Designing a nanobody against a DUF2922 domain-containing protein

The target, a DUF2922 domain-containing protein from Bacillales: MAKTLELNFMTETGKVSRLAIDNPKEPIDQAVVKQSMEQIIASNAFHSPNGNYTAVESARVIERNVTDYEIV

The starting nanobody, numbered sequentially like the target: QVQLVESGGGVVQPGRSLRLSCAASGSISGIKIMGWYRQAPGKQRELVASIYSINGGTNYADSVKGRFTISRDNSKNTMYLQMNSLKPEDTAVYYCYAFKLTSSDPDDQRLSIYWGQGTQVTVSS

Predicted complex (target, then binder):
């Protein structure tokens, strides 16, 4: 079961933009997540179609579960 | 993949200095942020300092401002943390980290975070 940490940022146009982190280090530390998002904003190294990131909006963990059905 | 190797930890008396190094190797293209976290036993990880590749900007925790300096040497792909005026409360395992942009697809931007193994710093009389 793979987990992805999705980071959502406000952008210069006011729209929300998403940045995904693969294989986040567990356990997820909320303070570390917030600090990571603040570093990403301050670095000015991450771009979106809506301009640079301007503020933290939200974060969530997505766990993808797959069940395969054999169709014969 | 990125490999991060810390060195320079040790045991020192209060008021002394140490310099930590973090050597980055592997597929290091796309690293945008590097820095240091620390963790004392029984405490949460604490961001200590970070350095940004594009603007050379730095950030420091309030508890270390004026005492610690983060820098990098791009010719050696090595980041440094100069720790001056060390205090007992600086005792922790210090971890270097790197944020690498792994996809800039506007519909699917992705980042990977890499951590070193950690180096122990102990400040005690």
């Amino acid at each position: 079961m793979a987990k992805t940490l999705e980071l959502n940022f406000m952008t210069e146009t006011g729209k929300v933009s998403r940045l995904a982190i693969d294989n986040p280090k567990e356990p997820i530390d909320q303070a570390v997540v917030k600090q990571s998002m603040e570093q990403i904003i301050a670095s000015n190294a991450f771009h979106s179609p809506n301009g640079n990131y301007t503020a933290v909006e939200s974060a969530r963990v997505i766990e993808r579960n797959v069940t395969d059905y054999e169709i014969v | 993949q990125v490999q991060l190797v810390e060195s320079g930890g040790g045991v020192v008396q209060p008021g002394r200095s140490l310099r930590l190094s973090c050597a980055a190797s592997g597929s290091i293209s796309g690293i945008k942020i590097m820095g240091w976290y620390r963790q004392a036993p029984g405490k949460q990880r604490e961001l200590v300092a970070s350095i940004y590749s594009i603007n050379g900007g730095t950030n420091y925790a309030d508890s270390v401002k004026g005492r610690f300096t983060i820098s990098r040497d791009n010719s050696k792909n090595t980041m440094y943390l100069q720790m001056n005026s060390l205090k007992p409360e600086d005792t922790a395992v210090y971890y270097c980290y790197a944020f690498k942009l792994t996809s800039s697809d506007p519909d699917d931007q992705r980042l990977s975070i890499y951590w070193g193994q950690g180096t122990q710093v102990t400040v005690s009389s």

Every structure and outcome here is a computer prediction, not a laboratory measurement.

Problem: Binder Tyr97 hydrogen-bonds to and rests against the target's Gln39, while binder Arg110 lies on Ala20 and forms a salt bridge with Asp22. Is the Tyr97Arg, Arg110Asn design expected to keep, gain or lose binding?

Solution: Likely to lose binding. Arg97 hydrogen-bonds to target Ser36, and Asn110 to Asp22. A neutral amide may be a poor replacement for the charge pair, though either substitution could be responsible. The starting sequence remains the working design.

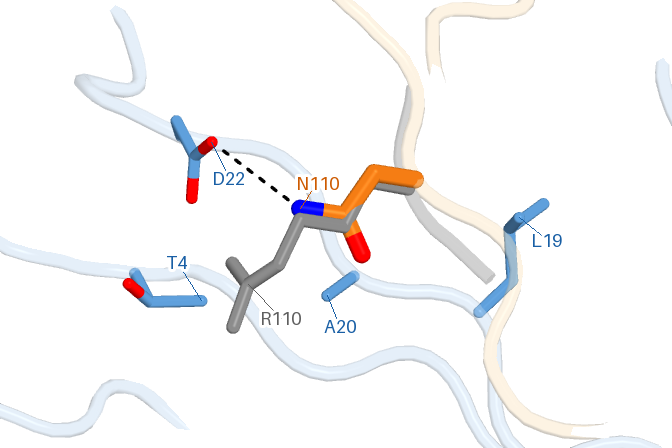
Arg110Asn near target Ala20 and Asp22, with the old side chain gray, the new one orange and target residues blue. Throughout, dashed lines are the polar contacts of just the one model drawn; the discussion ignores those that don't recur across predictions.

Problem: Binder Lys32 touches the target's Ala45 and Phe46, and Tyr52 touches Ala42 and Ser43. Binder Gln109 hydrogen-bonds to Ala20, His47 and Tyr53. Do Lys32Tyr, Tyr52Phe and Gln109Tyr make a better, worse or equivalent predicted binder?

Solution: Worse. Tyr109 gains contact with target Leu19 and Phe46 but loses the Tyr53 bond. The pose shifts, and binder Ile33 leaves Gln39, Ile40 and Ser43, so the new rings may displace useful packing.

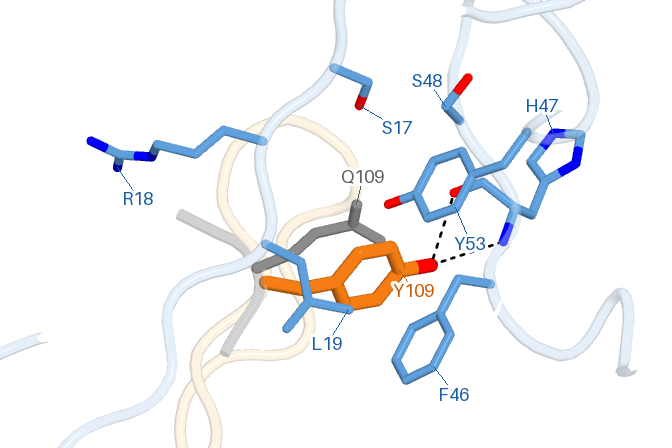
Gln109Tyr near target Leu19, Phe46, His47 and Tyr53.

Problem: Binder Ile33 nestles against the target's Gln39, Ile40, Ser43 and Phe46, and Tyr97 bonds to Gln39. Is predicted binding gained or reduced with Ile33Thr and Tyr97Phe?

Solution: Greatly reduced, with no reliable binding arrangement. Threonine offers less nonpolar surface, and phenylalanine lacks the bonding hydroxyl; either loss could matter.

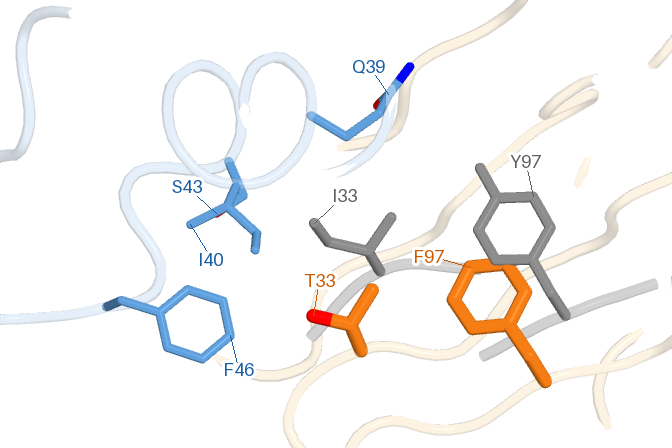
Ile33Thr and Tyr97Phe near target Gln39, Ile40, Ser43 and Phe46.

Problem: Binder Ile54 touches the target's Ala45, and Arg110 pairs with Asp22. What is expected of binding with Ile54Trp and Arg110Phe?

Solution: Likely to weaken, and the model cannot place the nanobody with confidence. Phenylalanine cannot form the salt bridge, and tryptophan may be too bulky.

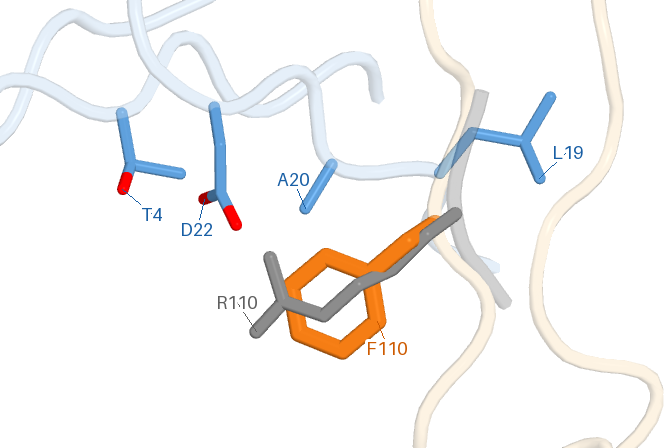
Arg110Phe near target Ala20 and Asp22.

Problem: Binder Ile33 sits against the target's Ile40 and Phe46, Ser50 grazes Gln39, and Ile54 meets Ala45. Evaluate Ile33Tyr, Ser50Gln and Ile54Phe: a better, worse or equivalent predicted binder?

Solution: Far worse, with no trustworthy pose. All three side chains grow, which may crowd the target's helix.

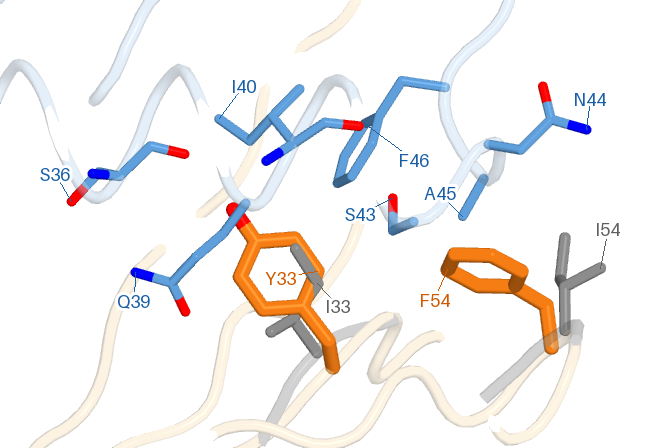
Ile33Tyr and Ile54Phe, overlaid on the earlier pose, near target Ile40, Ala45 and Phe46.

Problem: Binder Phe99 covers the target's Ser36, Gln39 and Ile40, and Leu101 touches Phe46. Do Phe99Leu and Leu101Tyr raise or reduce predicted binding?

Solution: They reduce it sharply, leaving the complex uncertain. Both positions stay largely hydrophobic, suggesting that shape matters too.

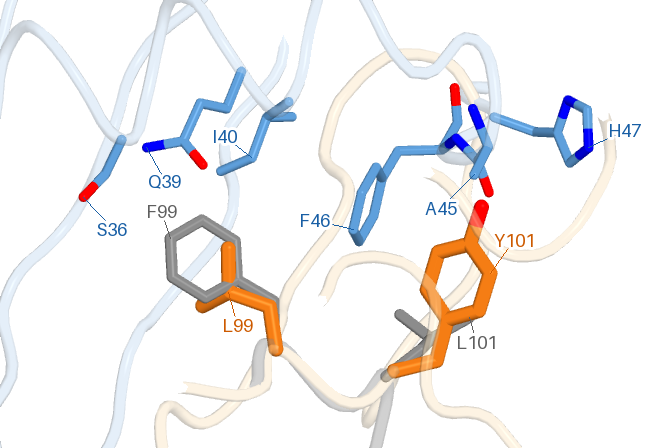
Phe99Leu and Leu101Tyr, overlaid on the earlier pose, near target Ile40 and Phe46.

Problem: Binder Leu111 lies against the target's Leu19, Ile21 and Phe46, its backbone bonded to Ala20 and Asp22. Binder Lys32 touches Ala45 and Phe46, and Phe99 the helix around Ile40. Should we expect Lys32Tyr, Phe99Tyr and Leu111Asn to keep, gain or lose binding?

Solution: Likely to lose a great deal, and no dependable pose emerges. Polar asparagine in a hydrophobic patch is a plausible cause, though it is not tested alone.

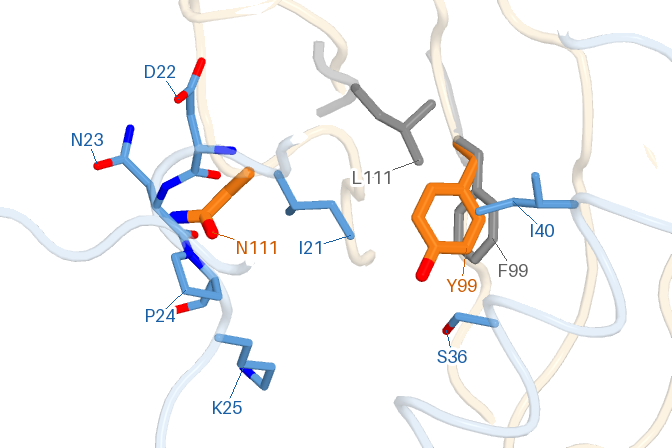
Leu111Asn and Phe99Tyr, overlaid on the earlier pose, near target Ile21, Asp22 and Ile40.

Problem: Binder Asn55 hydrogen-bonds to the backbone of target Ser43, and Arg110 pairs with Asp22. Is the predicted binder better, worse or equivalent with Asn55Phe and Arg110Glu?

Solution: Much worse, with its placement unresolved. Glutamate would probably repel Asp22, and a phenyl ring cannot replace asparagine's hydrogen bond.

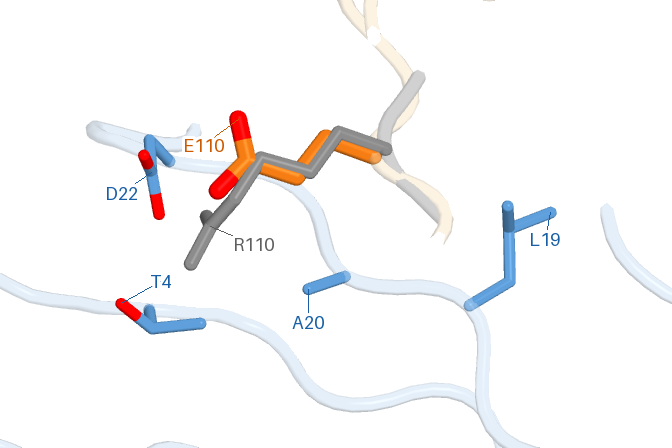
Arg110Glu near target Ala20 and Asp22.

Problem: Binder Ser50 brushes the target's Gln39, Leu101 touches Phe46, and Pro106 rests on Pro49. Is modelled binding gained or reduced with Ser50Gly, Leu101Phe and Pro106Ala?

Solution: Reduced. Each new residue keeps its predecessor's partner, but binder Ile33 loses Phe46, perhaps displaced by the larger Phe101. The starting sequence is still the working design.

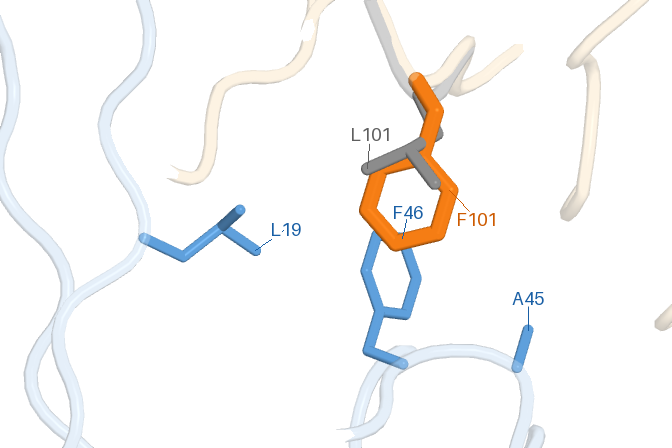
Leu101Phe near target Leu19, Ala45 and Phe46.

Problem: Binder Gln109 bonds to the target's Ala20, His47 and Tyr53, Ser112 has no steady partner, and Ile113 touches Ile21. Are Gln109Pro, Ser112Ile and Ile113Ala expected to keep, gain or lose binding?

Solution: Likely to gain binding. Pro109 gives up the His47 and Tyr53 bonds, keeps the Ala20 backbone bond and rests on target Leu19. Ile112 meets Asp22, and the Ala113 backbone bonds to Asp22 and Asn23. Together they appear to extend the pairing of the binder's CDR3 loop with the target's strand. This becomes the working design.

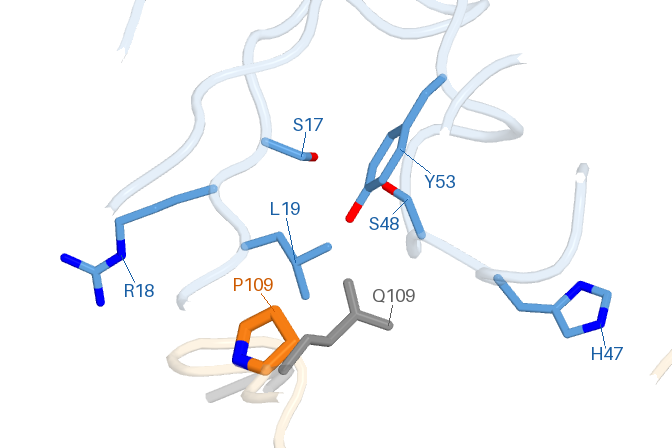
Gln109Pro near target Leu19, His47 and Tyr53.

Problem: Binder Tyr52 now bonds to the backbone of target Gln39 and touches Ala42 and Ser43. Binder Pro109 rests on Leu19, and Ala113 bonds to Asp22 and Asn23. Do Tyr52Phe, Pro109Gln and Ala113Ser give a better, worse or equivalent predicted binder?

Solution: Worse. Phe52 loses the hydrogen bond and moves toward target Ile40 and Ala45, while Gln109 trades Leu19 for a bond to His47. Ser113 bonds to the backbone of Asp22 and Asn23, but binder Trp115 loses its Asn23 bond. The new polar contacts apparently do not repay these losses.

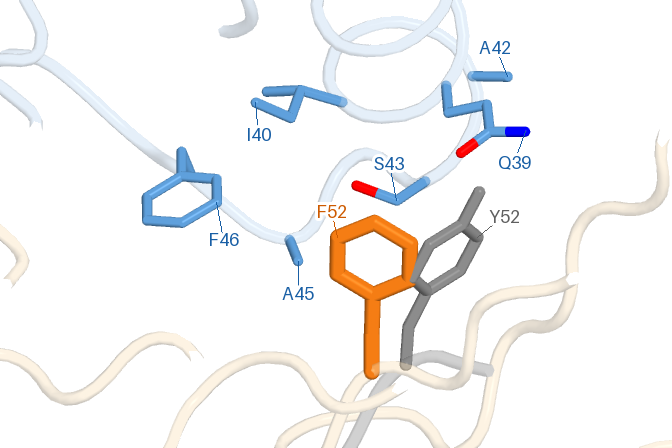
Tyr52Phe near target Gln39, Ile40, Ser43 and Ala45.

Problem: Binder Gly30 has no steady contact, Phe99 now touches the target's Ile21, and Asp108 forms a salt bridge with Arg18. Is predicted binding gained or reduced with Gly30Asn, Phe99Tyr and Asp108Tyr?

Solution: Gained. Asn30 still has no regular partner, and Tyr99 keeps Ile21. Tyr108 spreads across target Glu6, Arg18, Leu19 and Ala20 and hydrogen-bonds to Glu6, coverage that may outweigh the lost salt bridge. All three substitutions enter the working design.

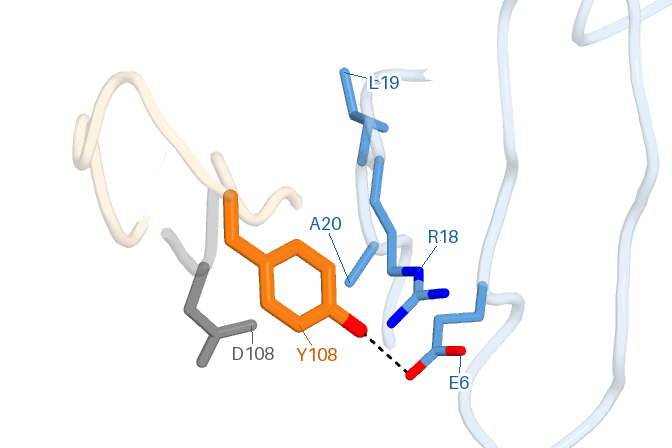
Asp108Tyr near target Glu6, Arg18, Leu19 and Ala20.

Problem: Binder Pro106 rests on the target's Pro49, while Arg110 and Ile112 both engage Asp22. What should we expect of binding with Pro106Ala, Arg110Ile and Ile112Ala?

Solution: Likely a large loss, with no credible pose. Removing the charge and trimming two contacting side chains may loosen the loop's hold.

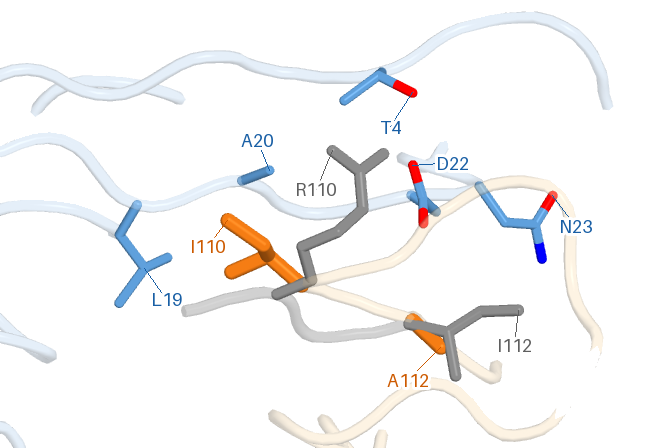
Arg110Ile and Ile112Ala, overlaid on the earlier pose, near target Ala20, Asp22 and Asn23.

Problem: Binder Tyr108 covers the target's surface around Arg18, and Arg110 pairs with Asp22. Evaluate Tyr108Gln and Arg110Lys: a better, worse or equivalent predicted binder?

Solution: Worse. Lys110 preserves the salt bridge, whereas Gln108 only skims Arg18. The missing ring is the likelier cause, although lysine may contribute.

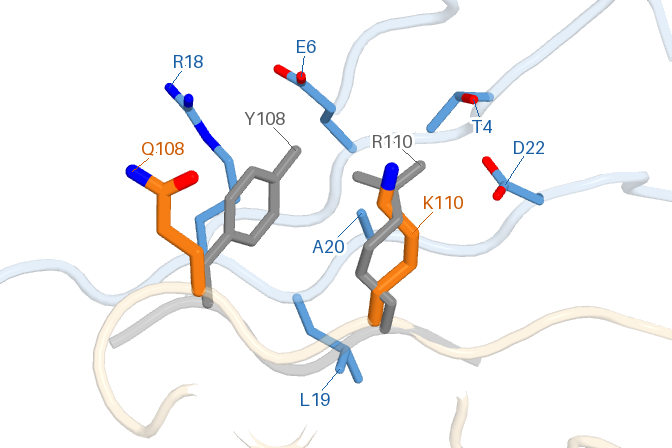
Arg110Lys and Tyr108Gln near target Glu6, Arg18, Ala20 and Asp22.

Problem: Binder Tyr52 touches the target's Ala42 and Ser43, and Ser104 has no lasting contact. Do Tyr52Val and Ser104Asp raise or reduce predicted binding?

Solution: They raise it. Val52 touches only Ser43, and Asp104 has no steady partner. Binder Tyr37 gains target Val32 and Trp115 gains Pro24, while Ile54 loses Ala45 and Tyr97 its Gln39 bond. The contacts do not clearly explain the improvement. This is the new working design.

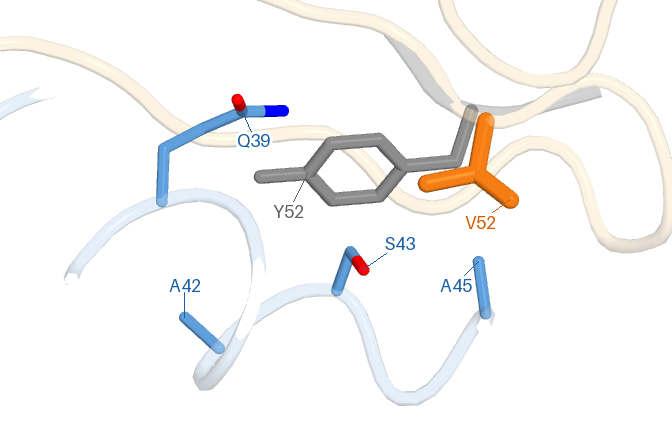
Tyr52Val near target Ala42 and Ser43.

Problem: Binder Tyr99 leans on the target's Ile21, and Pro106 on Pro49. Is the Tyr99Glu, Pro106Tyr design expected to keep, gain or lose binding?

Solution: Likely to lose much of it, and the pose becomes unreliable. A charge probably suits Ile21 poorly, and replacing proline may reshape the loop.

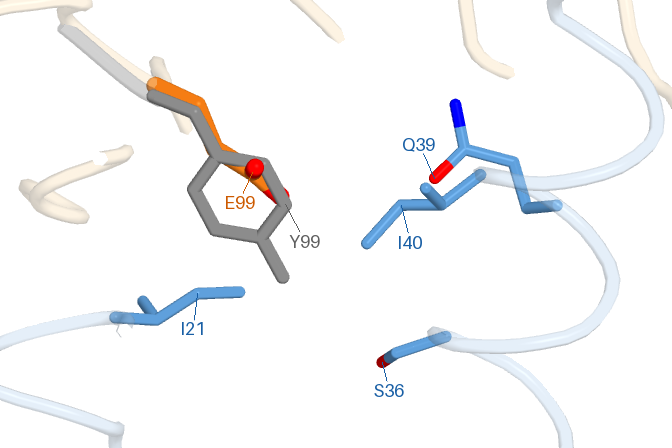
Tyr99Glu, overlaid on the earlier pose, near target Ile21 and Ile40.

Problem: Binder Tyr97 now only grazes the target's Gln39, Pro106 touches Pro49, and Ala113 bonds to Asp22 and Asn23. Is the predicted binder better, worse or equivalent with Tyr97Gly, Pro106Gly and Ala113Thr?

Solution: Far worse, with no convincing placement. Two glycines may make CDR3 too flexible, or branched threonine may hinder the backbone pairing.

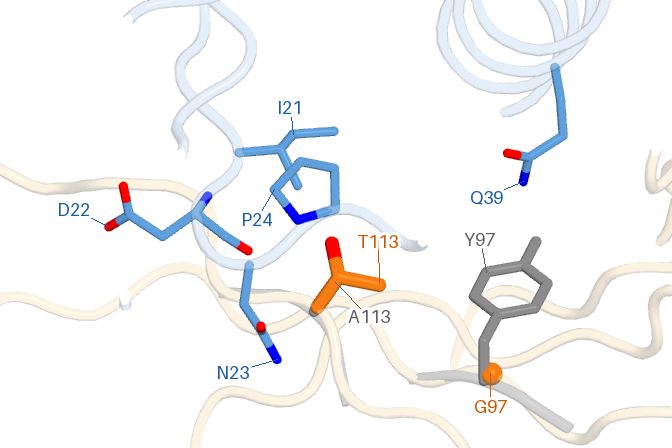
Ala113Thr and Tyr97Gly, overlaid on the earlier pose, near target Asp22, Asn23 and Gln39.

Problem: Binder Pro109 rests on the target's Leu19, while Ile112 and Ala113 engage Asp22 and Asn23. Is modelled binding gained or reduced with Pro109Gln, Ile112Ser and Ala113Ser?

Solution: Greatly reduced. The backbone bonds to target Ala20 and Asp22 survive, but Gln109 leaves Leu19, Ser112 hardly reaches Asp22, and binder Trp115 loses Asn23 and Pro24. Strand pairing seems to need side-chain packing around it.

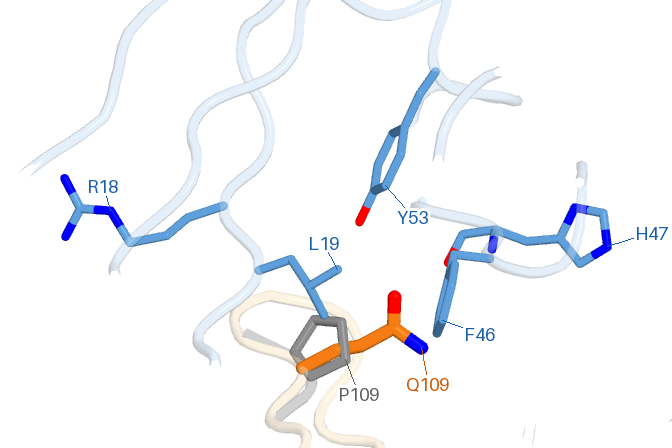
Pro109Gln near target Leu19, Phe46 and His47.

Problem: Binder Ile33 touches the target's Gln39 and Phe46, and Arg110 pairs with Asp22. Are Ile33Ser and Arg110Leu expected to keep, gain or lose binding?

Solution: Likely to lose heavily, with the arrangement left uncertain. Hydrophobic packing and the salt bridge are presumably lost together, so their effects cannot be separated.

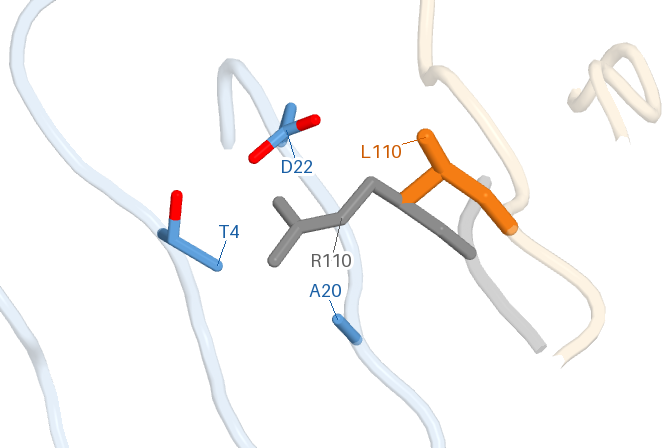
Arg110Leu, overlaid on the earlier pose, near target Ala20 and Asp22.

The best design overall carries Gly30Asn, Tyr52Val, Phe99Tyr, Ser104Asp, Asp108Tyr, Gln109Pro, Ser112Ile and Ile113Ala. It has a confidently modelled interface and is predicted to bind far better than the start.

Its sequence: QVQLVESGGGVVQPGRSLRLSCAASGSISNIKIMGWYRQAPGKQRELVASIVSINGGTNYADSVKGRFTISRDNSKNTMYLQMNSLKPEDTAVYYCYAYKLTSDDPDYPRLIAYWGQGTQVTVSS

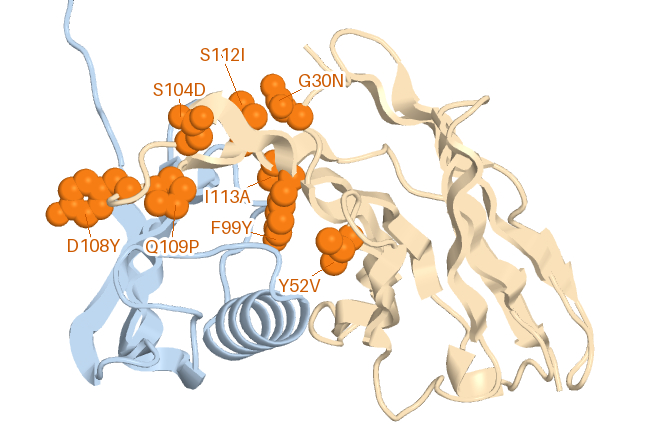
The final complex, with the target pale blue, the binder pale orange and side chains that differ from the start as orange spheres.

The predictions favor a CDR3 that runs along the target's strand, with binder Pro109, Leu111 and Ala113 making backbone bonds to target Ala20, Asp22 and Asn23. Around that pairing they favor nonpolar side chains: Pro109 on target Leu19, Leu111 among Leu19, Ile21 and Phe46, and Ile112 over Asp22 and Asn23. They also favor binder Arg110 opposite Asp22, aromatic rings at 99 and 108 against Ile21 and Arg18, and Pro106 on Pro49.

Along the target's helix, the favored binder has Ile33 against Gln39 and Phe46, Ser50 bonded to Gln39, and a compact Val52 on Ser43. Its framework residues Tyr37, Arg45, Leu47 and Trp115 cover the helix and the preceding loop.

Substitutions always come in groups, so individual credit is an inference. With that caution, the predictions argue against removing or reversing the charge at binder position 110, putting polar side chains at 33, 111 or 112, placing a charge at 99, replacing Pro106, or adding bulk at 33, 54 and 101.